Stepwise changes to a minibinder for a DUF4296 protein

The target was a DUF4296 domain-containing protein from Flavobacteriaceae.

Target sequence: MKKIVTLVCIIALFLGCDKTQKPKKPSNLIPKDKMEQVLYDTYLMNAAKGIKKQQLENYGINPEGYIFKKYSIDSLQFALSNEYYAYDSKDYAEMIESVKERLSREKETYEKLKEEEEEDRNKKRDSIKKLSDSIKRETKRLKDKNFGARD

Starting binder sequence: PSEIIRRLLRSIPRLEIILATLIEIKEEEGDGDGDEEEEIEEEIEITSIAIQFNLSALFAVLSNQ

Predicted complex (target, then binder):
Amino acid sequence: MKKIVTLVCIIALFLGCDKTQKPKKPSNLIPKDKMEQVLYDTYLMNAAKGIKKQQLENYGINPEGYIFKKYSIDSLQFALSNEYYAYDSKDYAEMIESVKERLSREKETYEKLKEEEEEDRNKKRDSIKKLSDSIKRETKRLKDKNFGARD
Amino acid sequence: PSEIIRRLLRSIPRLEIILATLIEIKEEEGDGDGDEEEEIEEEIEITSIAIQFNLSALFAVLSNQ
Repeated sequence: MKKIVTLVCIIALFLGCDKTQKPKKPSNLIPKDKMEQVLYDTYLMNAAKGIKKQQLENYGINPEGYIFKKYSIDSLQFALSNEYYAYDSKDYAEMIESVKERLSREKETYEKLKEEEEEDRNKKRDSIKKLSDSIKRETKRLKDKNFGARD
Repeated sequence: PSEIIRRLLRSIPRLEIILATLIEIKEEEGDGDGDEEEEIEEEIEITSIAIQFNLSALFAVLSNQ
């Protein structure tokens, strides 16, 4: 069972290096529900900036100040809270899945709104085309009547 | 603050090694069972997101140094 072996290897690597000591629970630990909201906003901000590992290592710039103000947290509190939750790889993976599921739902909502806008534009275009065709037929009828049918 | 920075500087490269290993396993098995390939792809995505969050934590602390 390769998938079982792969899963066990991943869990062992996440835990193996720090297995001798569980991180101490911060006195100001961000509650799990609030932490998921913070991580969601962090994920969106990172995606919007196009931050890559190489760029982050070269610059040392932290754009998270807006998020920290929004949730009334500080950078050390966030880092220690993240480290605490990341120790239990199953719980952390579940938190990440919750962030992904929220993004998927919001992306689906956006795609539906965009499809509705496209359908509205198509209906408007069809209505304009029907009006244009009617004008062309009436103009042709008047032209034929006025010029007379001479062959 | 220097202690958490040192731990993050150690853990992030280990996560990168895990990500690279998962990608190598996926590429070597290419045509594996559909369930196994789907699970490996999910683990790759989760690991990549975990790296992003740990990088965010590192840069947040560095900016307040």

All structures, and all gains or losses in binding, were computed rather than measured.

The first step gave the binder leucine in place of Ile4, asparagine in place of Glu29 and glycine in place of Ser56. Against the target, this form was predicted to perform far worse than the parent sequence. Ile4 had rested on the target's Ala79, Leu80 and Glu83, and Ser56 had hydrogen-bonded to its Asn46. Glycine lacks that hydroxyl and tends to loosen helices, a possible cause, but the variant could not be placed reliably.

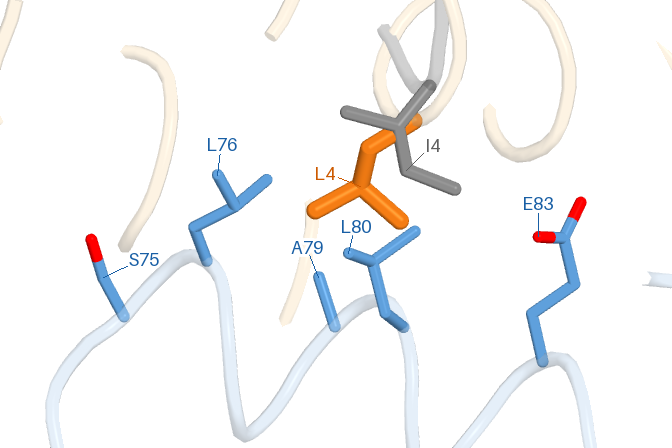
Leucine in place of Ile4, overlaid on the parent pose near target Ala79, Leu80 and Glu83, with the old side chain gray, the new one orange and target residues blue. Each close-up shows one of several predicted models, with close polar atoms joined by dashes; only those that persist from model to model count as bonds in the text.

Next came leucine in place of Ile49 and serine in place of Ala60. The predicted affinity trailed that of the parent sequence. In the second helix, Ile49 had touched the target's Tyr43, Ile96 and Lys100, and Ala60 its Phe68 and Ser75. Altered branching or added polarity may have spoiled these fits, though no dependable pose emerged.

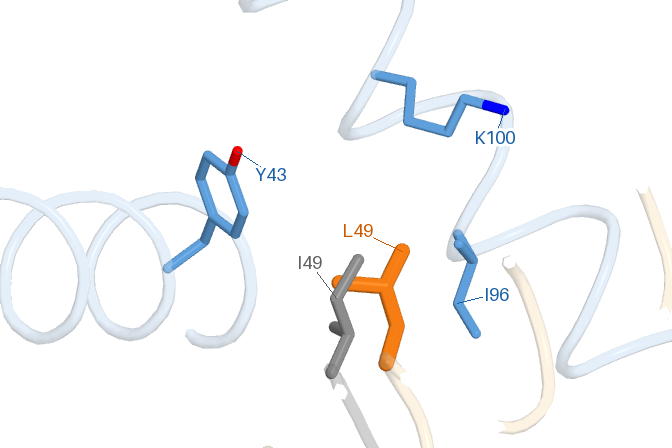
Leucine in place of Ile49, near target Tyr43, Ile96 and Lys100.

Methionine in place of Glu45, with lysine in place of Ser56, seemed in the model to diminish affinity greatly. The binding arrangement became uncertain. Methionine could not preserve Glu45's salt bridge to target Lys100, and lysine may have been too long for the site beside target Asn46.

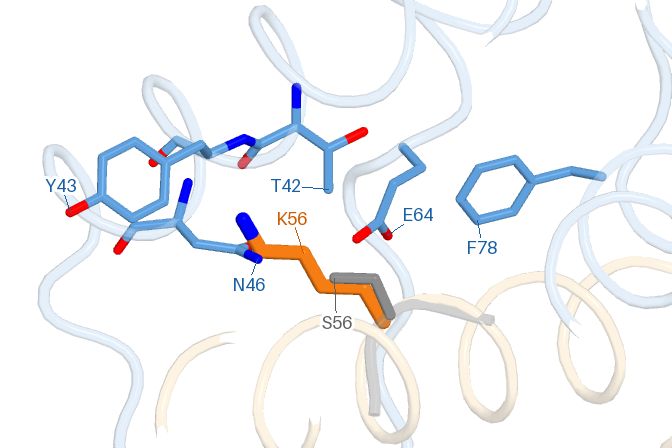
Lysine in place of Ser56, overlaid on the parent pose near target Thr42, Asn46 and Glu64.

The fourth step combined glutamate in place of Arg7, methionine in place of Leu22 and glutamine in place of Glu29. This form was predicted to perform far below the parent sequence and had no settled pose. Of the three original residues, only Arg7 had made steady contact, pairing with target Glu83. Reversing its charge plausibly turned attraction into repulsion.

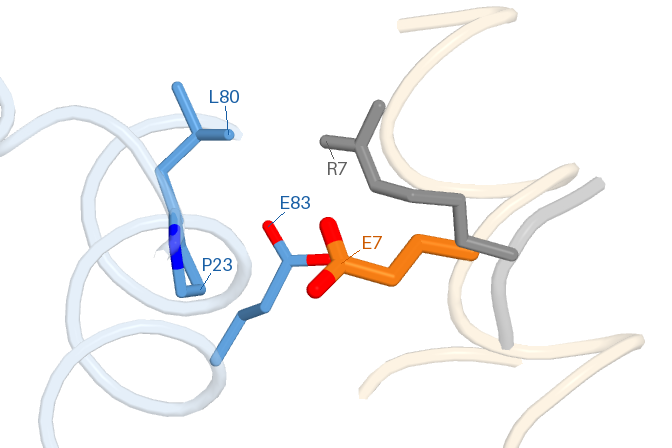
Glutamate in place of Arg7, overlaid on the parent pose near target Leu80 and Glu83.

With tryptophan in place of Ile18 and histidine in place of Ala60, computed affinity fell far short of the parent's. Ile18 had made no lasting contact, whereas Ala60 had lain against target Phe68. A histidine ring might have crowded that spot, but there was no trustworthy pose to confirm it.

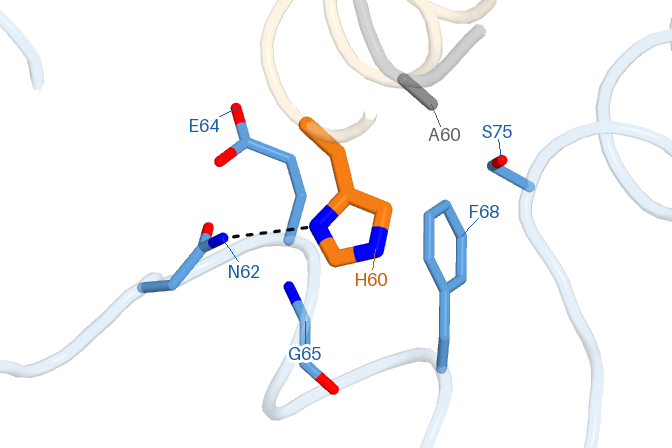
Histidine in place of Ala60, near target Glu64, Phe68 and Ser75.

Alanine in place of Ile49, with tyrosine in place of Phe53, appeared to reduce predicted affinity sharply. Phe53 had nestled among the target's Leu39, Thr42, Tyr43 and Ile96, sharing the last two with Ile49. Removing nonpolar bulk while adding a hydroxyl probably suited this largely hydrophobic patch poorly, and the model found no convincing fit.

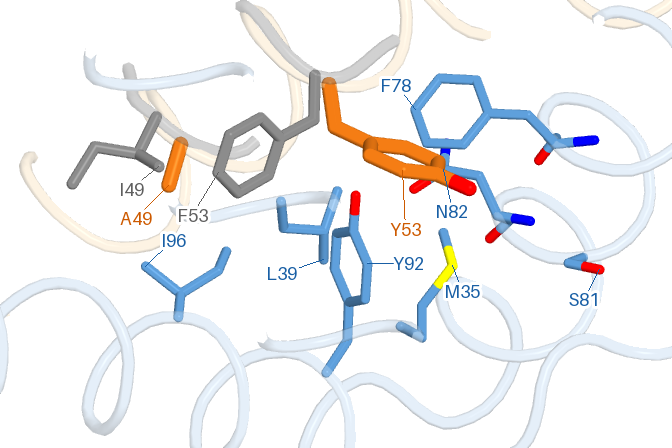
Tyrosine in place of Phe53 and alanine in place of Ile49, overlaid on the parent pose near target Leu39, Tyr92 and Ile96.

The seventh step introduced isoleucine in place of Leu22, alanine in place of Glu43 and arginine in place of Ser56. The modelled form performed much worse than the parent sequence, and its position was unresolved. Only Ser56 had held a steady contact, with target Asn46. As with lysine, a long cationic replacement may have been hard to accommodate.

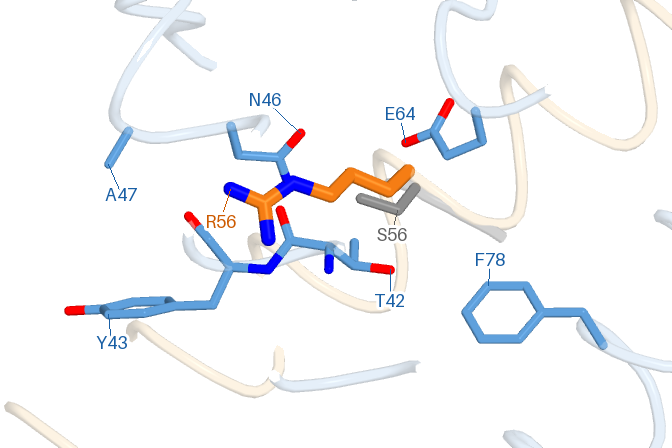
Arginine in place of Ser56, overlaid on the parent pose near target Thr42, Asn46 and Glu64.

With phenylalanine in place of Ser11 and valine in place of Glu29, predicted affinity far exceeded that of the parent sequence. Neither original residue had engaged the target steadily. Val29 still did not, but Phe11, in the first helix, now packed against target Ala86. Covering that small nonpolar side chain was the likelier source of the gain, although neither change was tried alone. Both entered the parent sequence.

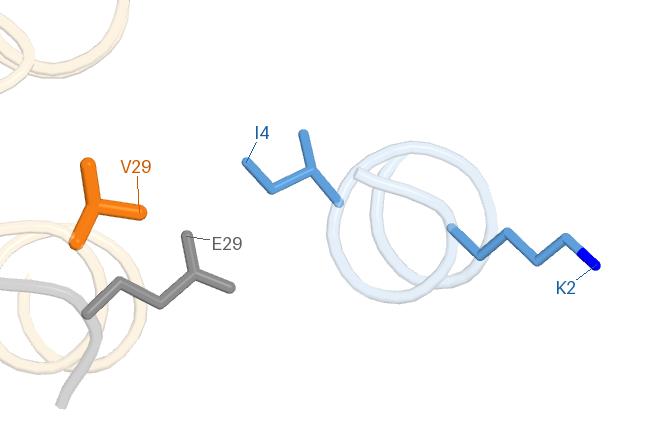
Valine in place of Glu29, near target Lys2 and Ile4.

Methionine in place of Arg10, with glutamate in place of Ala50, seemed to weaken modelled binding severely. Arg10 had lacked a regular partner, but Ala50 had sat against target Tyr92. No reliable pose remained, perhaps because a larger, charged group was costly to bury beside that ring.

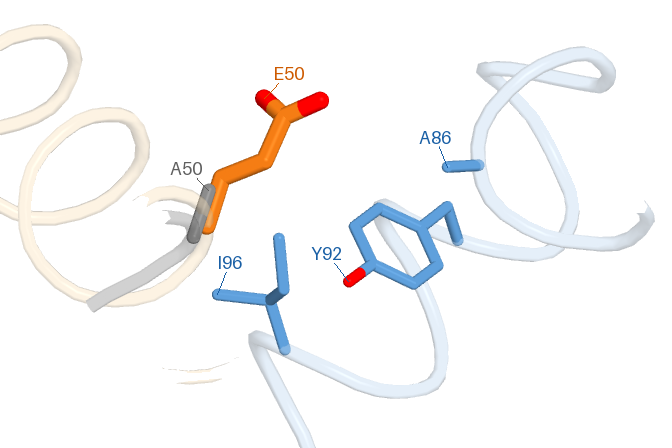
Glutamate in place of Ala50, near target Ala86, Tyr92 and Ile96.

The tenth step repeated glutamate in place of Ala50, now with valine in place of Ser56. This form was predicted to perform far worse than the parent sequence, again without a clear pose. Valine could not supply serine's hydrogen bond to target Asn46, but the change common to both setbacks pointed to Glu50.

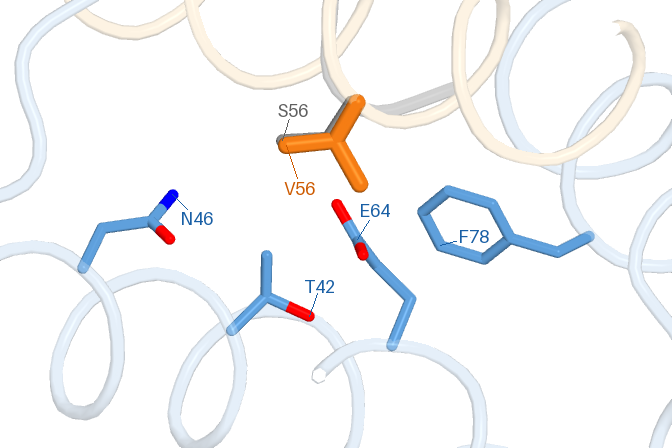
Valine in place of Ser56, near target Thr42, Asn46 and Glu64.

With aspartate in place of Glu36, proline in place of Phe53 and lysine in place of Ala60, expected affinity lagged far behind the parent's. The complex was poorly defined. Glu36 had touched target Ile4, but the more obvious hazards were a helix-breaking proline amid the hydrophobic contacts and a long, charged residue beside target Phe68.

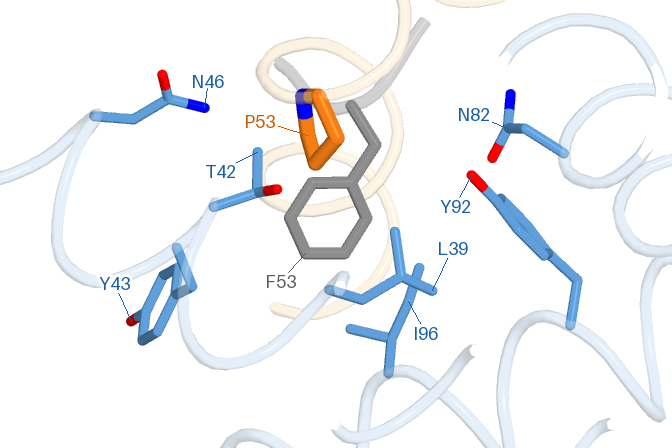
Proline in place of Phe53, overlaid on the parent pose near target Leu39, Tyr43 and Ile96.

Aspartate in place of Glu42, isoleucine in place of Phe53 and valine in place of Ser56 together seemed to leave predicted affinity intact. Asp42 kept a salt bridge to target Lys100 without lying close to the like-charged Glu97. Ile53 retained only target Leu39 among the ring's partners, while Val56 traded a hydrogen bond for packing on target Thr42 and Glu64. The binder's Gln52 also reached target Tyr43, and its Asn54 hydrogen-bonded to target Tyr92. Gains may have offset losses, and the parent sequence was retained.

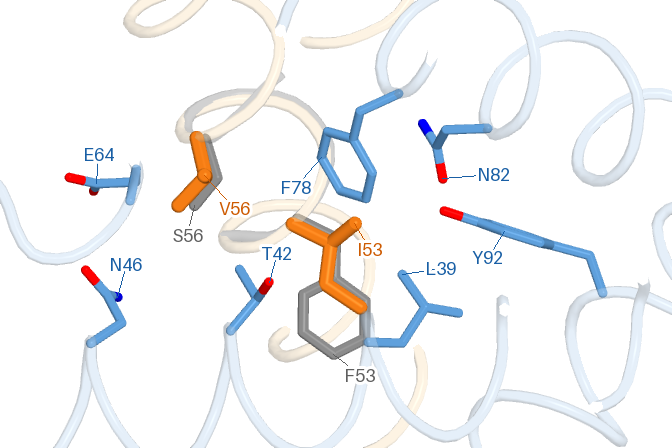
Isoleucine in place of Phe53 and valine in place of Ser56, near target Leu39, Thr42 and Glu64.

The thirteenth step used aspartate in place of Glu42 and arginine in place of both Phe59 and Ser63. This form was predicted to outperform the parent sequence. Positions 59 and 63, previously without steady partners, both formed salt bridges to target Glu64. Arg59 also hydrogen-bonded to target Asn46, despite nearing the positive Lys53, and Arg63 reached target Glu57 and Asn62. Asp42 lost both the attraction to target Lys100 and the proximity to Glu97. Charge pairing near the binder's C-terminus probably drove the improvement, and all three changes were carried forward.

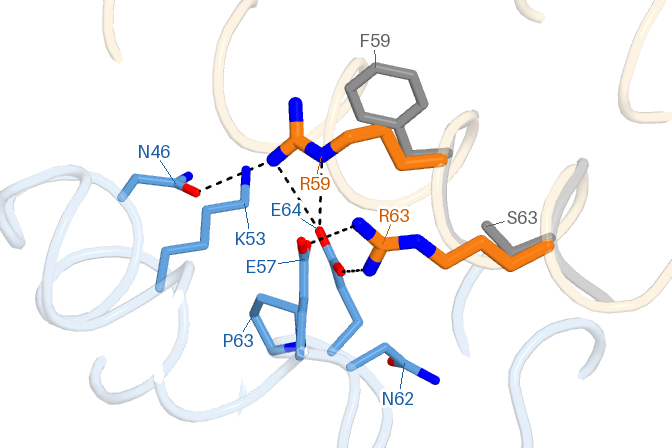
Arginine in place of Phe59 and Ser63, near target Asn46, Glu57 and Glu64.

With tyrosine in place of Lys26, leucine in place of Phe53 and phenylalanine in place of Arg59, computed affinity trailed the parent's. Tyr26 made no steady contact and Leu53 kept the ring's partners, but Phe59 gave up the links to target Asn46 and Glu64. The binder also shifted, losing contacts with target Ile4, Leu7 and Ile11. The result was consistent with a useful role for Arg59.

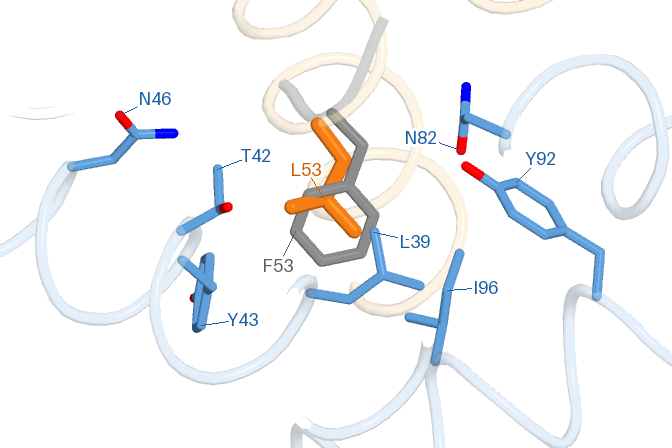
Leucine in place of Phe53, near target Leu39, Tyr43 and Ile96.

Phenylalanine in place of Leu22, with glutamate in place of Ile46, appeared to lower modelled affinity steeply. Phe22 exchanged a glancing contact with target Leu7 for packing on Val8. Ile46 had covered the target's Ala93, Ile96 and Glu97. Its replacement kept Ile96 and paired with Lys100, but set a negative charge beside Glu97. Repulsion and lost nonpolar packing may have outweighed the new salt bridge.

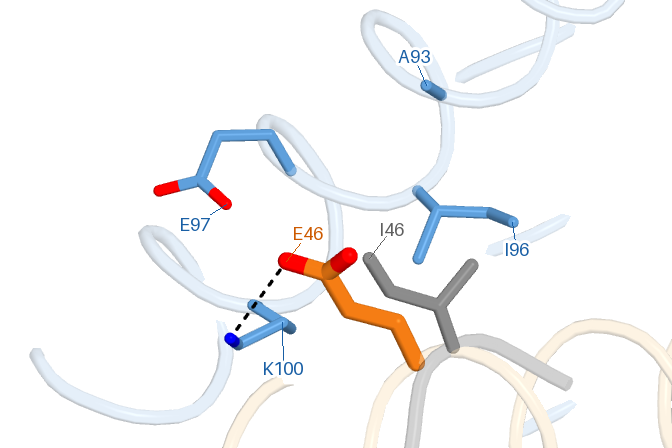
Glutamate in place of Ile46, near target Ile96, Glu97 and Lys100.

The sixteenth step brought arginine in place of Ile17 and valine in place of Ser56. This form was predicted to perform better than the parent sequence. Position 17 had no steady partner before or after. Val56 again exchanged the hydrogen bond to target Asn46 for packing on Thr42 and Glu64, while the binder's Ala60 lost touch with target Glu64. A compact nonpolar group seemed to suit this site, though removing an exposed isoleucine could also have helped. Both changes were kept.

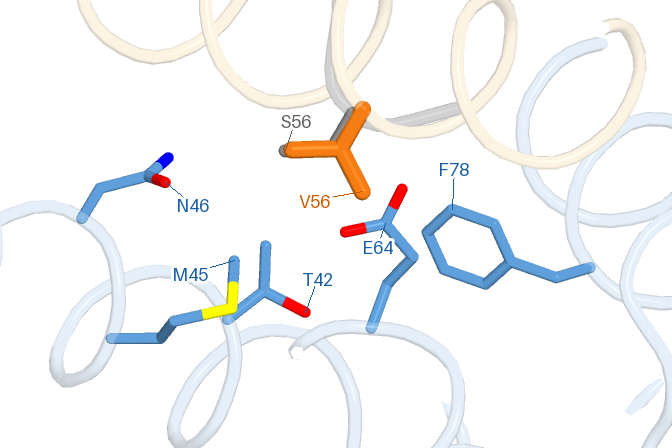
Valine in place of Ser56, near target Thr42, Asn46 and Glu64.

With glutamine in place of Arg10 and leucine in place of Ala60, predicted affinity fell below the parent's. Position 10 remained without a steady contact. Leu60 touched target Glu64 as well as Phe68, but the binder's Gln52 lost its hydrogen bond to target Asn46. The added bulk may have disturbed the neighboring fit.

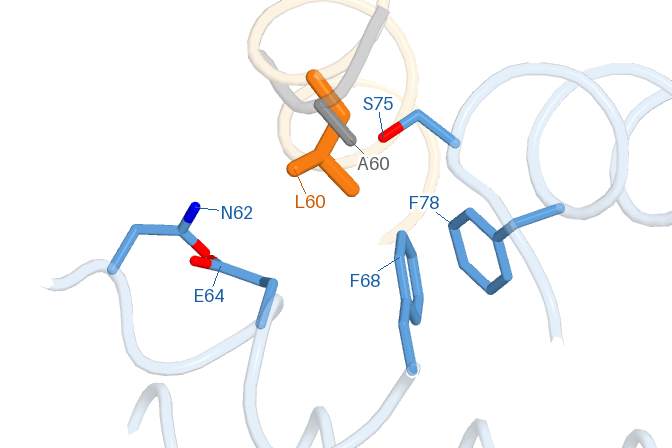
Leucine in place of Ala60, near target Glu64 and Phe68.

Phenylalanine in place of Leu22, with aspartate in place of Glu45, seemed to diminish computed affinity greatly, leaving the pose in doubt. The shorter acid may have failed to reach target Lys100. However, Phe22 had now appeared in two large declines, so it too was suspect, although Leu22 had no steady target contact in this parent.

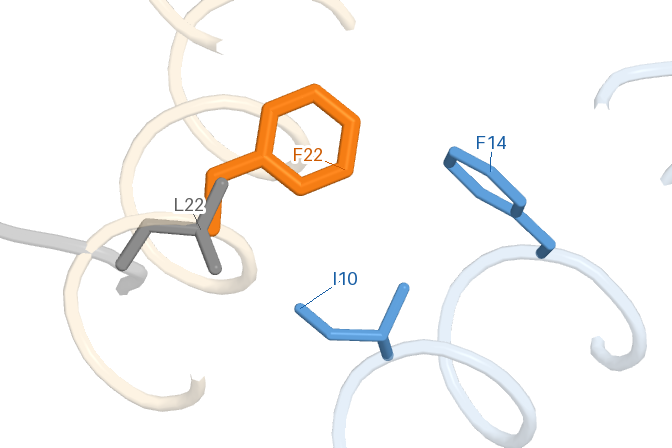
Phenylalanine in place of Leu22, overlaid on the parent pose near target Ile10 and Phe14.

The nineteenth step combined leucine in place of Ile4, glutamine in place of Ile18 and isoleucine in place of Phe53. This form was predicted to perform on a par with the parent sequence and was not adopted. Leu4 kept target Ala79 and Leu80 but lost Glu83, Gln18 gained target Leu15, and Ile53 again held only target Leu39. The salt bridge to target Lys100 passed from Glu45 to Asp42. Ala50 left target Tyr92, while Gln52 and Val56 gained packing on target Tyr43 and Asn46, respectively. Neighboring residues again seemed to compensate for the missing ring.

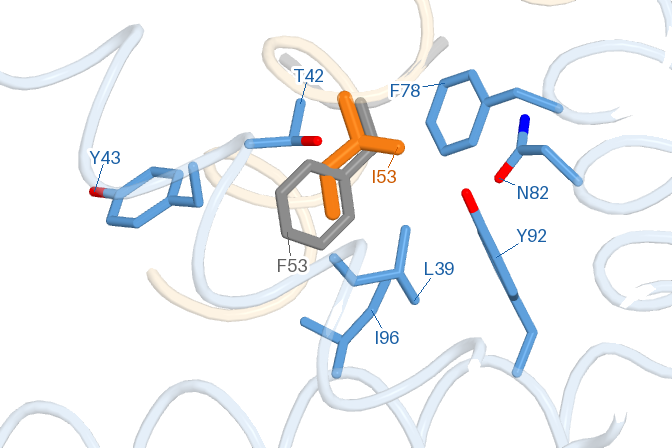
Isoleucine in place of Phe53, near target Leu39, Tyr43 and Ile96.

The best design was therefore that of the sixteenth step, carrying Phe11, Arg17, Val29, Asp42, Val56, Arg59 and Arg63. It had a confidently modelled interface and was predicted to bind far better than the starting binder.

Final binder sequence: PSEIIRRLLRFIPRLERILATLIEIKEEVGDGDGDEEEEIEDEIEITSIAIQFNLVALRAVLRNQ

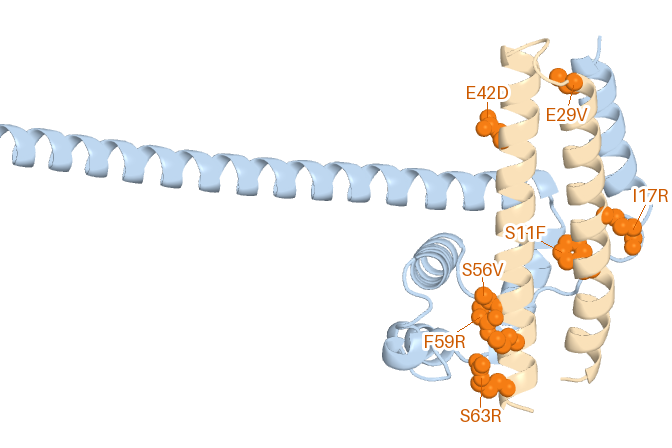
The final complex, with the target pale blue, the binder pale orange and side chains that differ from the start shown as orange spheres.

The predictions favored a nonpolar face on the binder's second helix, with Ile46, Ile49 and Phe53 covering the target surface around Leu39, Tyr43 and Ile96. Isoleucine was tolerated at position 53 alongside other changes. Small side chains suited positions 50 and 60, against target Tyr92 and Phe68, and compact valine suited position 56. In the first helix, the preferred residues were an aliphatic one at position 4, against target Ala79 and Leu80, and phenylalanine at position 11, over target Ala86.

Around this packing, the favored design paired binder Arg7 with target Glu83, Glu45 with target Lys100, and Arg59 and Arg63 with target Glu64. Its Gln52, Asn54 and Asn64 hydrogen-bonded to the target's Asn46, Asn82 and Ser75, respectively. The predictions argued against acids at binder positions 7, 46 and 50, proline at 53, glycine or long cations at 56, and replacing Leu22, Glu45, Ile49 or Ala60. Because changes were always made in groups, these preferences remained inferences.